# Editing a minibinder against a family I36 peptidase inhibitor

The target, a protein of peptidase inhibitor family I36: MTVRRILRGAAALAFTATAVLTGAAQAQAEGGTWDGCPYGAVCVYPENVTPVNNPHPSHIFYSYGFHRVYNQFGNHWVFNNQYDGAVAELCKSVNTDCTESIPSQQGWYVDMTPINSLHLREHYQ

The starting minibinder, 81 residues long: MKELEKKVKVMLKKDENGKPYLELKAIVKSEEEIEKVLDIFADKIEEILLEKNAEFNSDNLKLEVTKNGDTYVVELFVKLQ

Folding the sequences together gives this model.
């Protein structure tokens, strides 16, 4: 309710000319455990769990390559805490059909119902 | 409405000081869809934070709407600390 009221007011004002700024992609301080996800890992949390409140991943993956996941229905947080710009992809098959590509040092809240594997790989050049 | 909900991305990122923030993003085709997306953003925030009636202001909540050709990019940034 409170956030909804603010957003309605902000929408009325937001149409005044706002240039698309190249968001300053600040180099984030990299390292350390992030809400229970070790540095260097990709982590999946249980359905509808907010990691800061429940820092207990259900899956933790370290190595490059495809990692199977089973029966991950609904929305899950996926944290990519890998280093060196490594990417985590959510894939509909065991080794193909990847639909989400999560950059390092980000967490995404995604519907994993169609997802059957995560693909950890080096950064695209 | 449900088709529009599928277009909403929800991300957790860290700012330059390592502080976490939430980013919600959608790309829509009309001003009417912007209003609908903002309602979806509010629903997602309430779901994620588990606390309703959290108070927000210009210091912890920032909305950006940018016209990109024939579409609008709607982004909401939420400071979590």
């Amino acid at each position: 309710m409170t956030v909804r009221r603010i957003l309605r007011g902000a929408a009325a004002l937001a149409f005044t000319a706002t240039a698309v700024l190249t968001g300053a992609a600040q180099a984030q301080a990299e390292g350390g455990t992030w809400d229970g996800c070790p540095y260097g890992a990709v982590c999946v949390y249980p359905e509808n769990v907010t990691p800061v409140n429940n820092p207990h991943p259900s899956h933790i993956f370290y190595s490059y390559g495809f990692h199977r996941v089973y029966n991950q229905f609904g929305n899950h947080w996926v944290f990519n805490n890998q280093y060196d710009g490594a990417v985590a992809e959510l894939c509909k098959s065991v080794n193909t059909d990847c639909t989400e590509s999560i950059p390092s040092q980000q967490g995404w809240y995604v519907d994993m119902t169609p997802i059957n594997s995560l693909h950890l790989r080096e950064h695209y050049q | 409405m449900k088709e529009l909900e599928k277009k909403v991305k929800v991300m957790l990122k860290k700012d330059e000081n390592g502080k976490p923030y939430l980013e919600l993003k959608a790309i829509v085709k009309s001003e009417e869809e912007i209003e609908k997306v903002l309602d979806i953003f509010a629903d997602k925030i309430e779901e994620i934070l588990l606390e309703k009636n959290a108070e927000f202001n210009s210091d912890n909540l920032k909305l950006e709407v940018t016209k990109n050709g024939d579409t609008y990019v709607v982004e909401l940034f939420v400071k979590l600390q």

The site has two parts. At a target sheet, the binder's first strand forms backbone hydrogen bonds with Gly107 and Tyr109 and lays side chains against the target's aromatic Trp34, Trp77, Phe79 and Trp108. The target's N-terminal helix offers nonpolar Val3, Ile6, Leu7, Ala11 and Phe15, plus positively charged Arg4.

Nothing here is measured: all structures and effects on binding are a model's predictions. Each step edits the parent, the best design so far.

## L12N, L38V, D43S and E47R

Binder Leu12 nestles among target Trp34, Trp77 and Phe79. On the binder's second helix, Leu38 touches target Leu7 and Ala11, Asp43 pairs with target Arg4, and Glu47 hydrogen-bonds to target Tyr109. Would these edits tighten or loosen the grip?

They loosen it greatly in the prediction, and the parent stays. No reliable pose emerges, but putting a polar amide among aromatic rings while removing a salt bridge is plausibly costly.

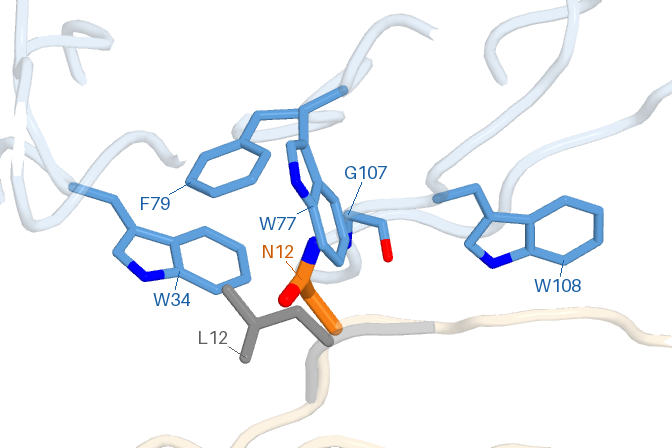
L12N overlaid on the parent's pose, with the old side chain gray, the new one orange, and target Trp34, Trp77 and Phe79 blue. Here and below, any dashes link polar atoms that lie close in one sampled model; a bond that most other predictions lack is treated as absent in the text.

## E55M, F56M and L76Y

In a binder loop, Glu55 has no steady contact and Phe56 touches target Val3. Leu76, on the fourth strand, meets target Leu7. Are these changes favourable for binding?

They are predicted to be about neutral, so the parent remains. Met56 only grazes target Ile6 and binder Leu61 leaves target Val3, but Tyr76 still meets Leu7. This region seems to tolerate some repacking.

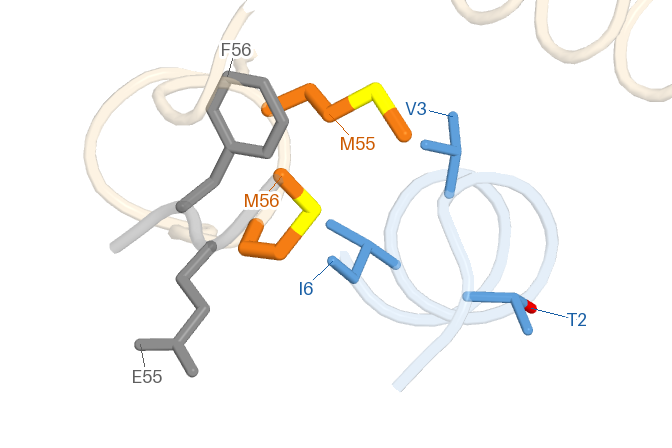
F56M and E55M beside target Thr2, Val3 and Ile6.

## K13L and L76H

Lys13, on the binder's first strand, lies against target Gln106, and Leu76 against target Leu7. Does binding survive these edits intact?

No, predicted binding weakens, and both are dropped. The model cannot place the variant with confidence. Leucine beside a polar glutamine and histidine beside a nonpolar leucine could each be a mismatch.

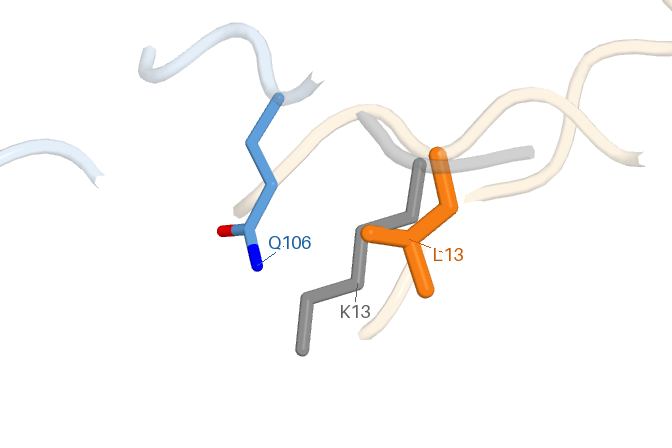
K13L overlaid on the parent's pose, beside target Gln106.

## E47R and L76E

Suppose we reverse the charge of binder Glu47, which hydrogen-bonds to target Tyr109, and put an acid in place of Leu76, against target Leu7. What happens to binding?

It is predicted to decrease, so the parent stands. The new contacts are uncertain, though losing a hydrogen-bond acceptor or burying a charge could explain the drop.

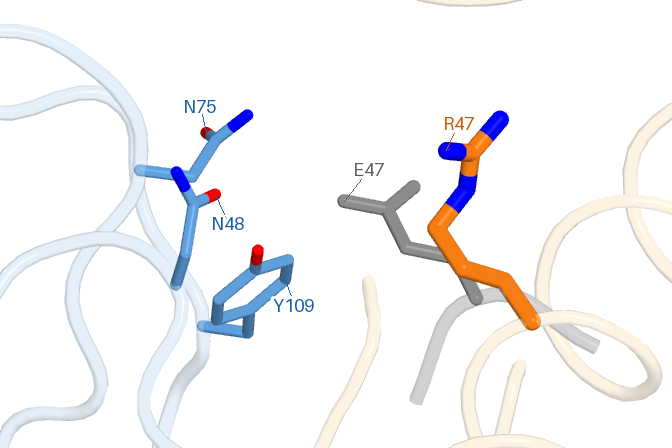
E47R with target Asn48, Asn75 and Tyr109.

## K9L, E46I, F56M and L63Y

Binder Phe56 rests on target Val3. The other contacts are faint: Lys9 with target Trp108, and Glu46 and Leu63 with the target helix. Could these edits give a tighter hold?

No, the modelled hold is far looser, and none is kept. There is no trustworthy pose to inspect. Since F56M also appears in an earlier neutral step, suspicion leans toward the other edits or the combination.

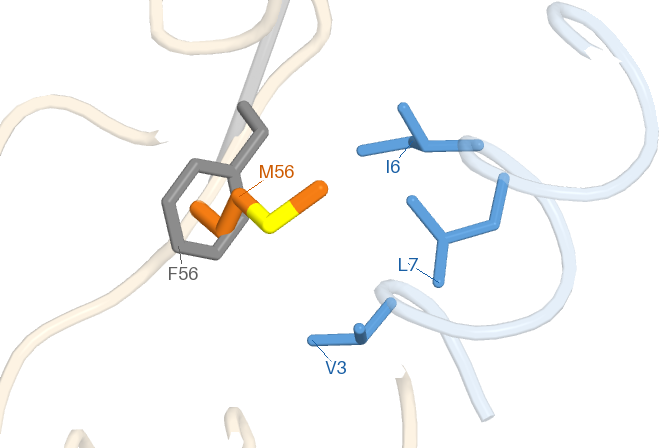
F56M with target Val3, Ile6 and Leu7.

## E31K and D43E

On the binder's second helix, Glu31 touches target Phe15 and Asp43 forms a salt bridge with target Arg4. How do these edits affect the thermodynamic favourability of binding?

Its computed value falls sharply, and the parent stays. The pose is unresolved. D43E preserves charge, yet its extra length might misplace the acid; the charge reversal at position 31 could equally be responsible.

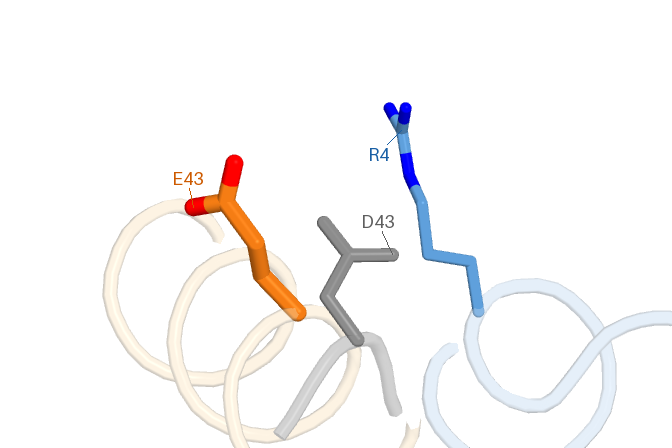
D43E beside target Arg4.

## A54F and L76Q

Ala54, on the binder's third helix, has no steady contact, while Leu76 touches target Leu7. Would these edits tighten or loosen the grip?

Likely neither, by the prediction, so neither is carried forward. Phe54 and Gln76 find no lasting partner. Binder Glu31 and Ile34 leave target Phe15, and Asp39 loses a hydrogen bond to target Arg4, while Lys52 gains target Val52, perhaps in compensation. Leu76's contact appears dispensable here.

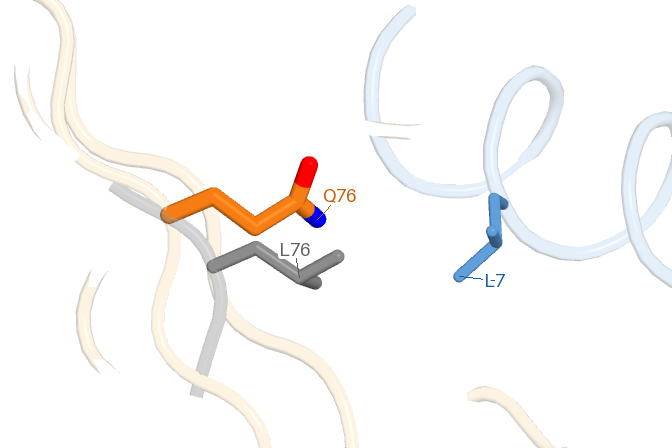
L76Q beside target Leu7.

## L12M and I45Y

Binder Leu12 sits in the target's aromatic pocket, its backbone bonded to target Gly107. Ile45, on the second helix, touches target Val3. Are these edits favourable?

Yes, strongly so in the prediction, and this becomes the parent. Both new residues keep the old partners. Binder Phe56 and Ser58 gain target Ile6 and Leu63 gains target Ala11, although Glu31 leaves target Phe15 and Leu61 leaves target Val3. Methionine's flexible chain and polarizable sulfur may suit the rings, but the step does not separate the two edits.

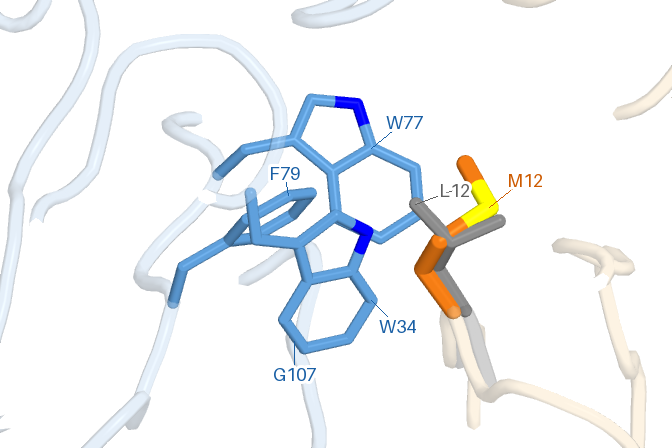
L12M among target Trp34, Trp77, Phe79 and Gly107.

## M12L, E31K, I48L and E64N

Binder Met12 occupies the aromatic pocket, while Ile48 touches target Trp77 and Tyr109 and makes a backbone hydrogen bond to target Thr50. Binder Glu31 and Glu64 have no steady partners. Does binding survive these edits intact?

No, it weakens in the model, and the parent is retained. Leu12 keeps the pocket contacts, but Leu48 holds only Tyr109. Isoleucine's shape may matter there, as may the loss of methionine.

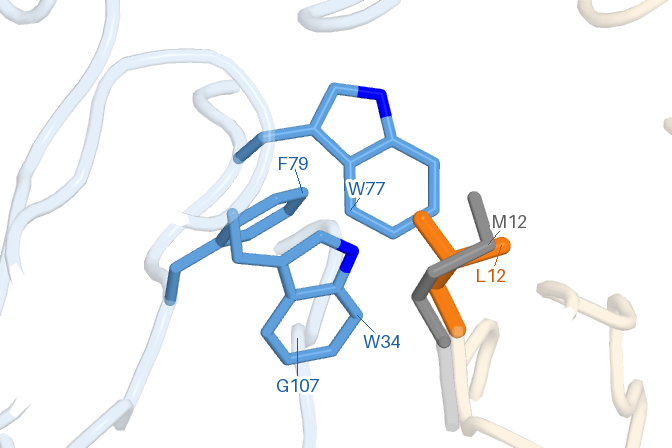
M12L among target Trp34, Trp77, Phe79 and Gly107.

## M12L and I34M

Suppose we again put leucine in the aromatic pocket, and also replace binder Ile34, which touches target Phe15. What happens to binding?

Predicted binding decreases, so the edits are discarded. Leu12 retains its partners, but Met34 and binder Val65 both lose Phe15. That loss may be the cause, although two declines involving M12L also hint at a preference for methionine.

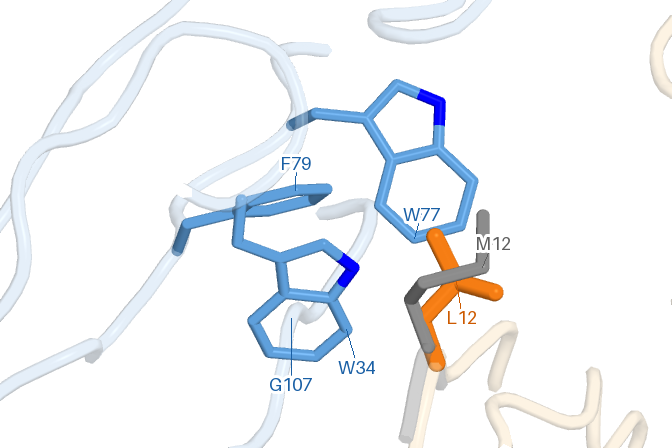
M12L with target Trp34, Trp77 and Phe79.

## I34Y and L38I

Binder Ile34 touches target Phe15, and Leu38, a helical turn away, now only brushes target Leu7 and Ala11. Could these edits give a tighter hold?

No, the predicted hold stays similar, and the parent is unchanged. Tyr34 spans target Ala11 and Phe15, Ile38 meets target Leu7 and Arg8, and binder Phe56 reaches target Met1. Apparently one nonpolar fit substitutes for another.

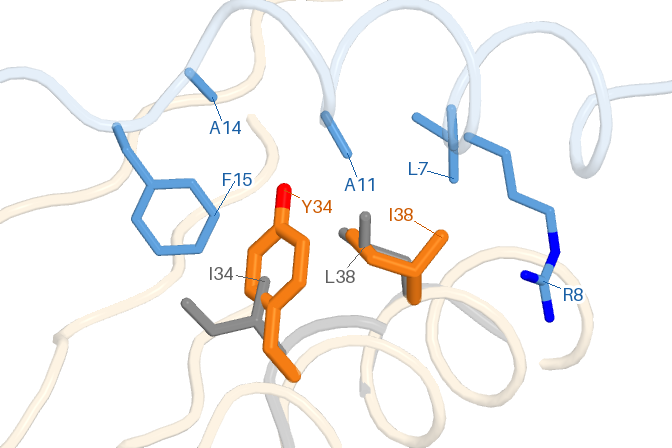
L38I and I34Y along target Leu7, Arg8, Ala11 and Phe15.

## K9I and F56L

Binder Lys9 grazes target Trp108, and Phe56 covers target Val3 and Ile6. How do these edits affect the favourability of binding?

It drops steeply in the computation, and both are rejected. No dependable pose results. Leucine may cover the helix less well than a ring, or isoleucine may suit Trp108 less well than a long, positive lysine.

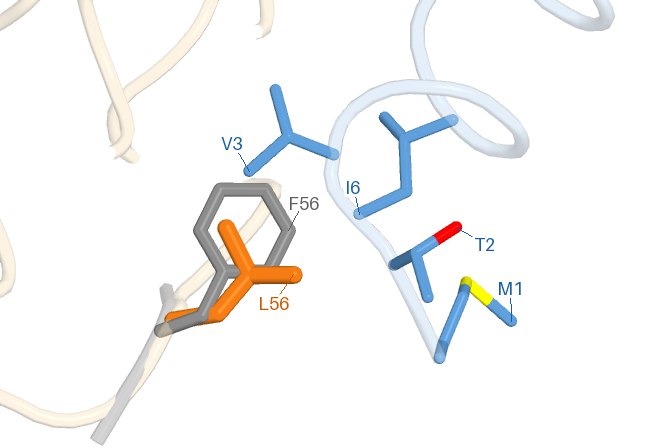
F56L near target Met1, Thr2, Val3 and Ile6.

## M12F, K14S, E64R and L76F

Binder Met12 fills the aromatic pocket, Lys14 touches target Gln28 and Trp34, Leu76 meets target Leu7, and Glu64 has no steady contact. Would these edits tighten or loosen the grip?

The predicted grip loosens greatly, so the parent stays. The model settles on no clear arrangement. Rigid phenylalanine might crowd the pocket, and serine may be too short to cover Trp34.

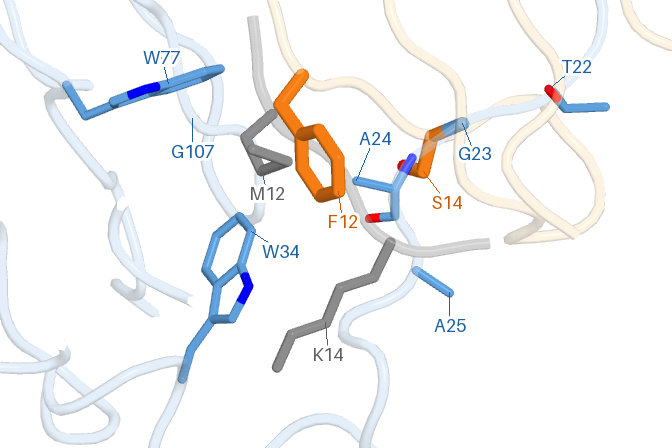
M12F and K14S with target Trp34, Trp77 and Gly107.

## L22I, E47F, S58R and K62R

Binder Leu22 touches target Trp77, Glu47 hydrogen-bonds to target Tyr109, Ser58 meets target Ile6, and Lys62 has no steady partner. Is this set favourable?

No, it is predicted to be very unfavourable and is dropped. Ile22 keeps Trp77, Arg58 only skims Ile6, and Arg62 stays free. Phe47 trades Tyr109 for target Asn48, while binder Ile48 loses Trp77 and Met12 stops packing against target Gly107. The missing hydrogen bond, which phenylalanine's side chain cannot supply, is a plausible contributor.

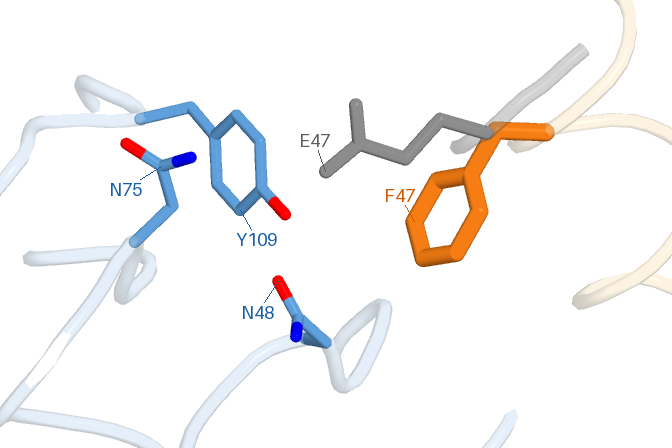
E47F with target Asn48, Asn75 and Tyr109.

## V10M, K13W, V65W and F77V

Binder Val10 touches target Trp77 and pairs its backbone with target Tyr109. Lys13 meets target Gln106, Val65 meets target Phe15, and Phe77 has no steady target contact. Does binding survive these edits intact?

No, modelled binding weakens greatly, and the parent remains. The placement is uncertain. Added bulk might obstruct strand pairing, and shrinking binder Phe77 might disturb the fold.

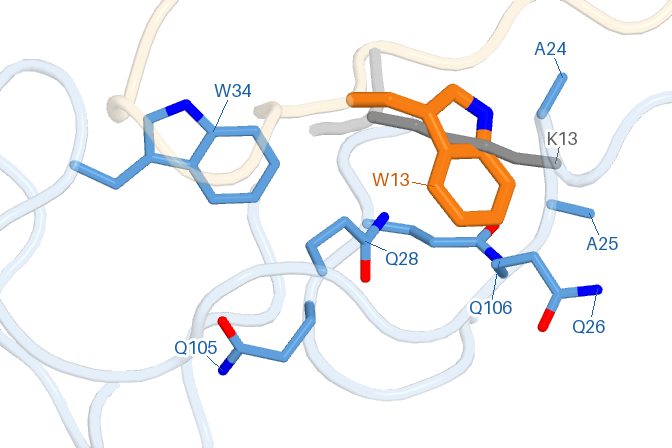
K13W overlaid on the parent's pose, near target Gln26, Trp34 and Gln106.

## L49G, N53Y and K62W

Leu49, in a binder loop, brushes target Thr50, while binder Asn53 and Lys62 have no steady contacts. Suppose we change all three: what happens to binding?

It is predicted to increase, giving a new parent. Gly49 makes a backbone hydrogen bond to target Asn53. Tyr53 lies against target Val52 and Asn53 and hydrogen-bonds to the Val52 backbone, while Trp62 stays off the target. This extension probably outweighs the packing lost by binder Met12 at target Gly107 and Ser58 at target Ile6.

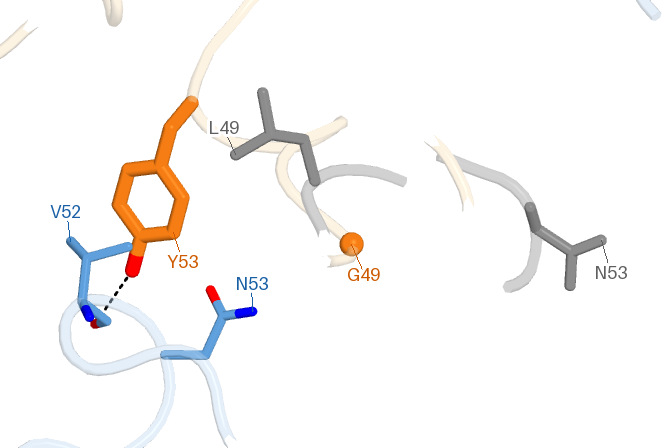
N53Y and L49G beside target Val52 and Asn53, with the old binder overlaid on the new pose.

## K9M, V10K, K13Q and E16Q

Binder Val10 lies on target Trp77 and Tyr109, and Lys13 on target Gln106. Lys9 grazes target Trp108, as Glu16 does target Ala27 and Ala29. Could these edits give a tighter hold?

No, the expected hold is much looser, and the parent stands. Without a reliable pose the cause is uncertain, but V10K is a suspect: it puts a charge where a strand-favouring, nonpolar residue meets the rings.

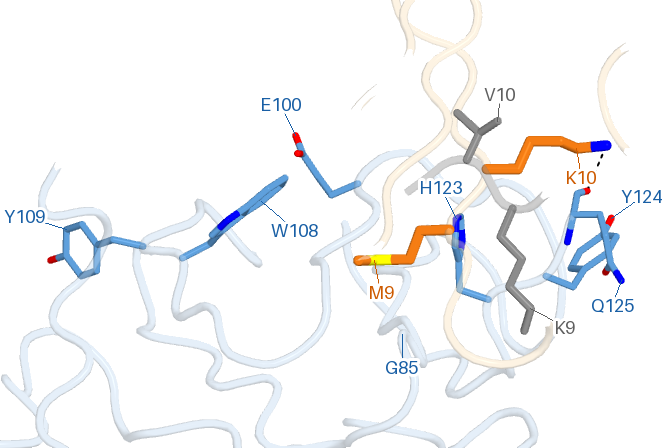
V10K and K9M with target Glu100, Trp108 and Tyr109.

## D39E, A42P, Y45I and L61V

Binder Asp39 forms salt bridges with target Arg4 and Arg8. Ala42 touches target Val3 and Arg4, Tyr45 touches target Val3, and Leu61 touches target Ile6. How do these edits affect the favourability of binding?

It goes up in the prediction, and the edits are kept. Pro42 fits against target Val3, Arg4 and Leu7, while Glu39 merely grazes Arg4, and Ile45 and Val61 lose steady contact. Packing returns at target Gly107, Phe15 and Ala11 but thins at Tyr109, Trp77 and Val52. Proline often bends helices and may reseat this one, though no edit is isolated.

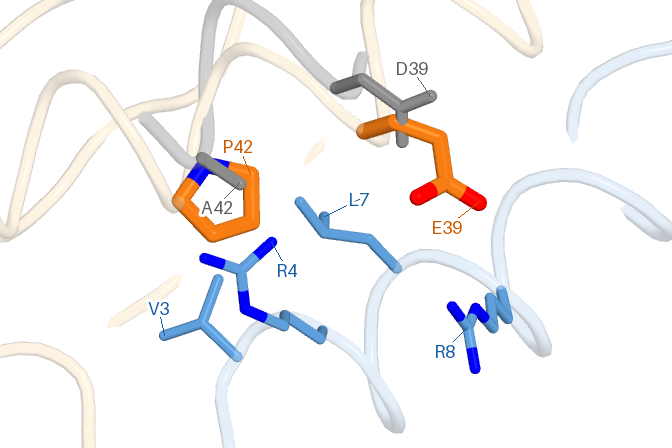
A42P and D39E with target Val3, Arg4, Leu7 and Arg8.

## What this target wants

The best design overall comes from that last step: MKELEKKVKVMMKKDENGKPYLELKAIVKSEEEIEKVLEIFPDKIEEIGLEKYAEFNSDNVWLEVTKNGDTYVVELFVKLQ

It carries L12M, D39E, A42P, L49G, N53Y, L61V and K62W, with position 45 back to isoleucine. It is predicted to bind far better than the start, through a confidently modelled interface.

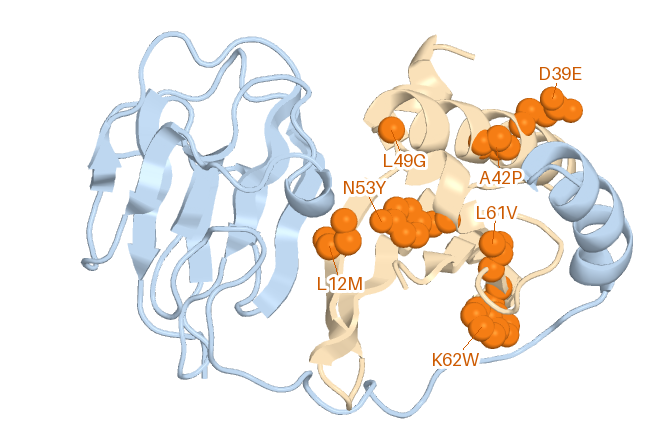
The final complex, with the target pale blue, the binder pale orange, and side chains that differ from the start as orange spheres.

At the target sheet, the predictions favour a paired binder strand with compact Val10 and flexible, nonpolar Met12 among the aromatic rings, flanked by lysines at 9, 13 and 14. They also favour keeping Glu47's hydrogen bond to target Tyr109, with nonpolar Ile48 and small Gly49 making backbone hydrogen bonds to target Thr50 and Asn53.

Along the target helix, they favour nonpolar binder residues at 34, 38, 42 and 63, and acids at 43 and 46 for target Arg4. Binder position 76 can accept tyrosine or glutamine.

The changes to avoid appear to be asparagine or phenylalanine at 12, charge or extra length at 10, and loss of the acid at 47. Each comes bundled with other edits, so these cautions remain inferences from the predictions.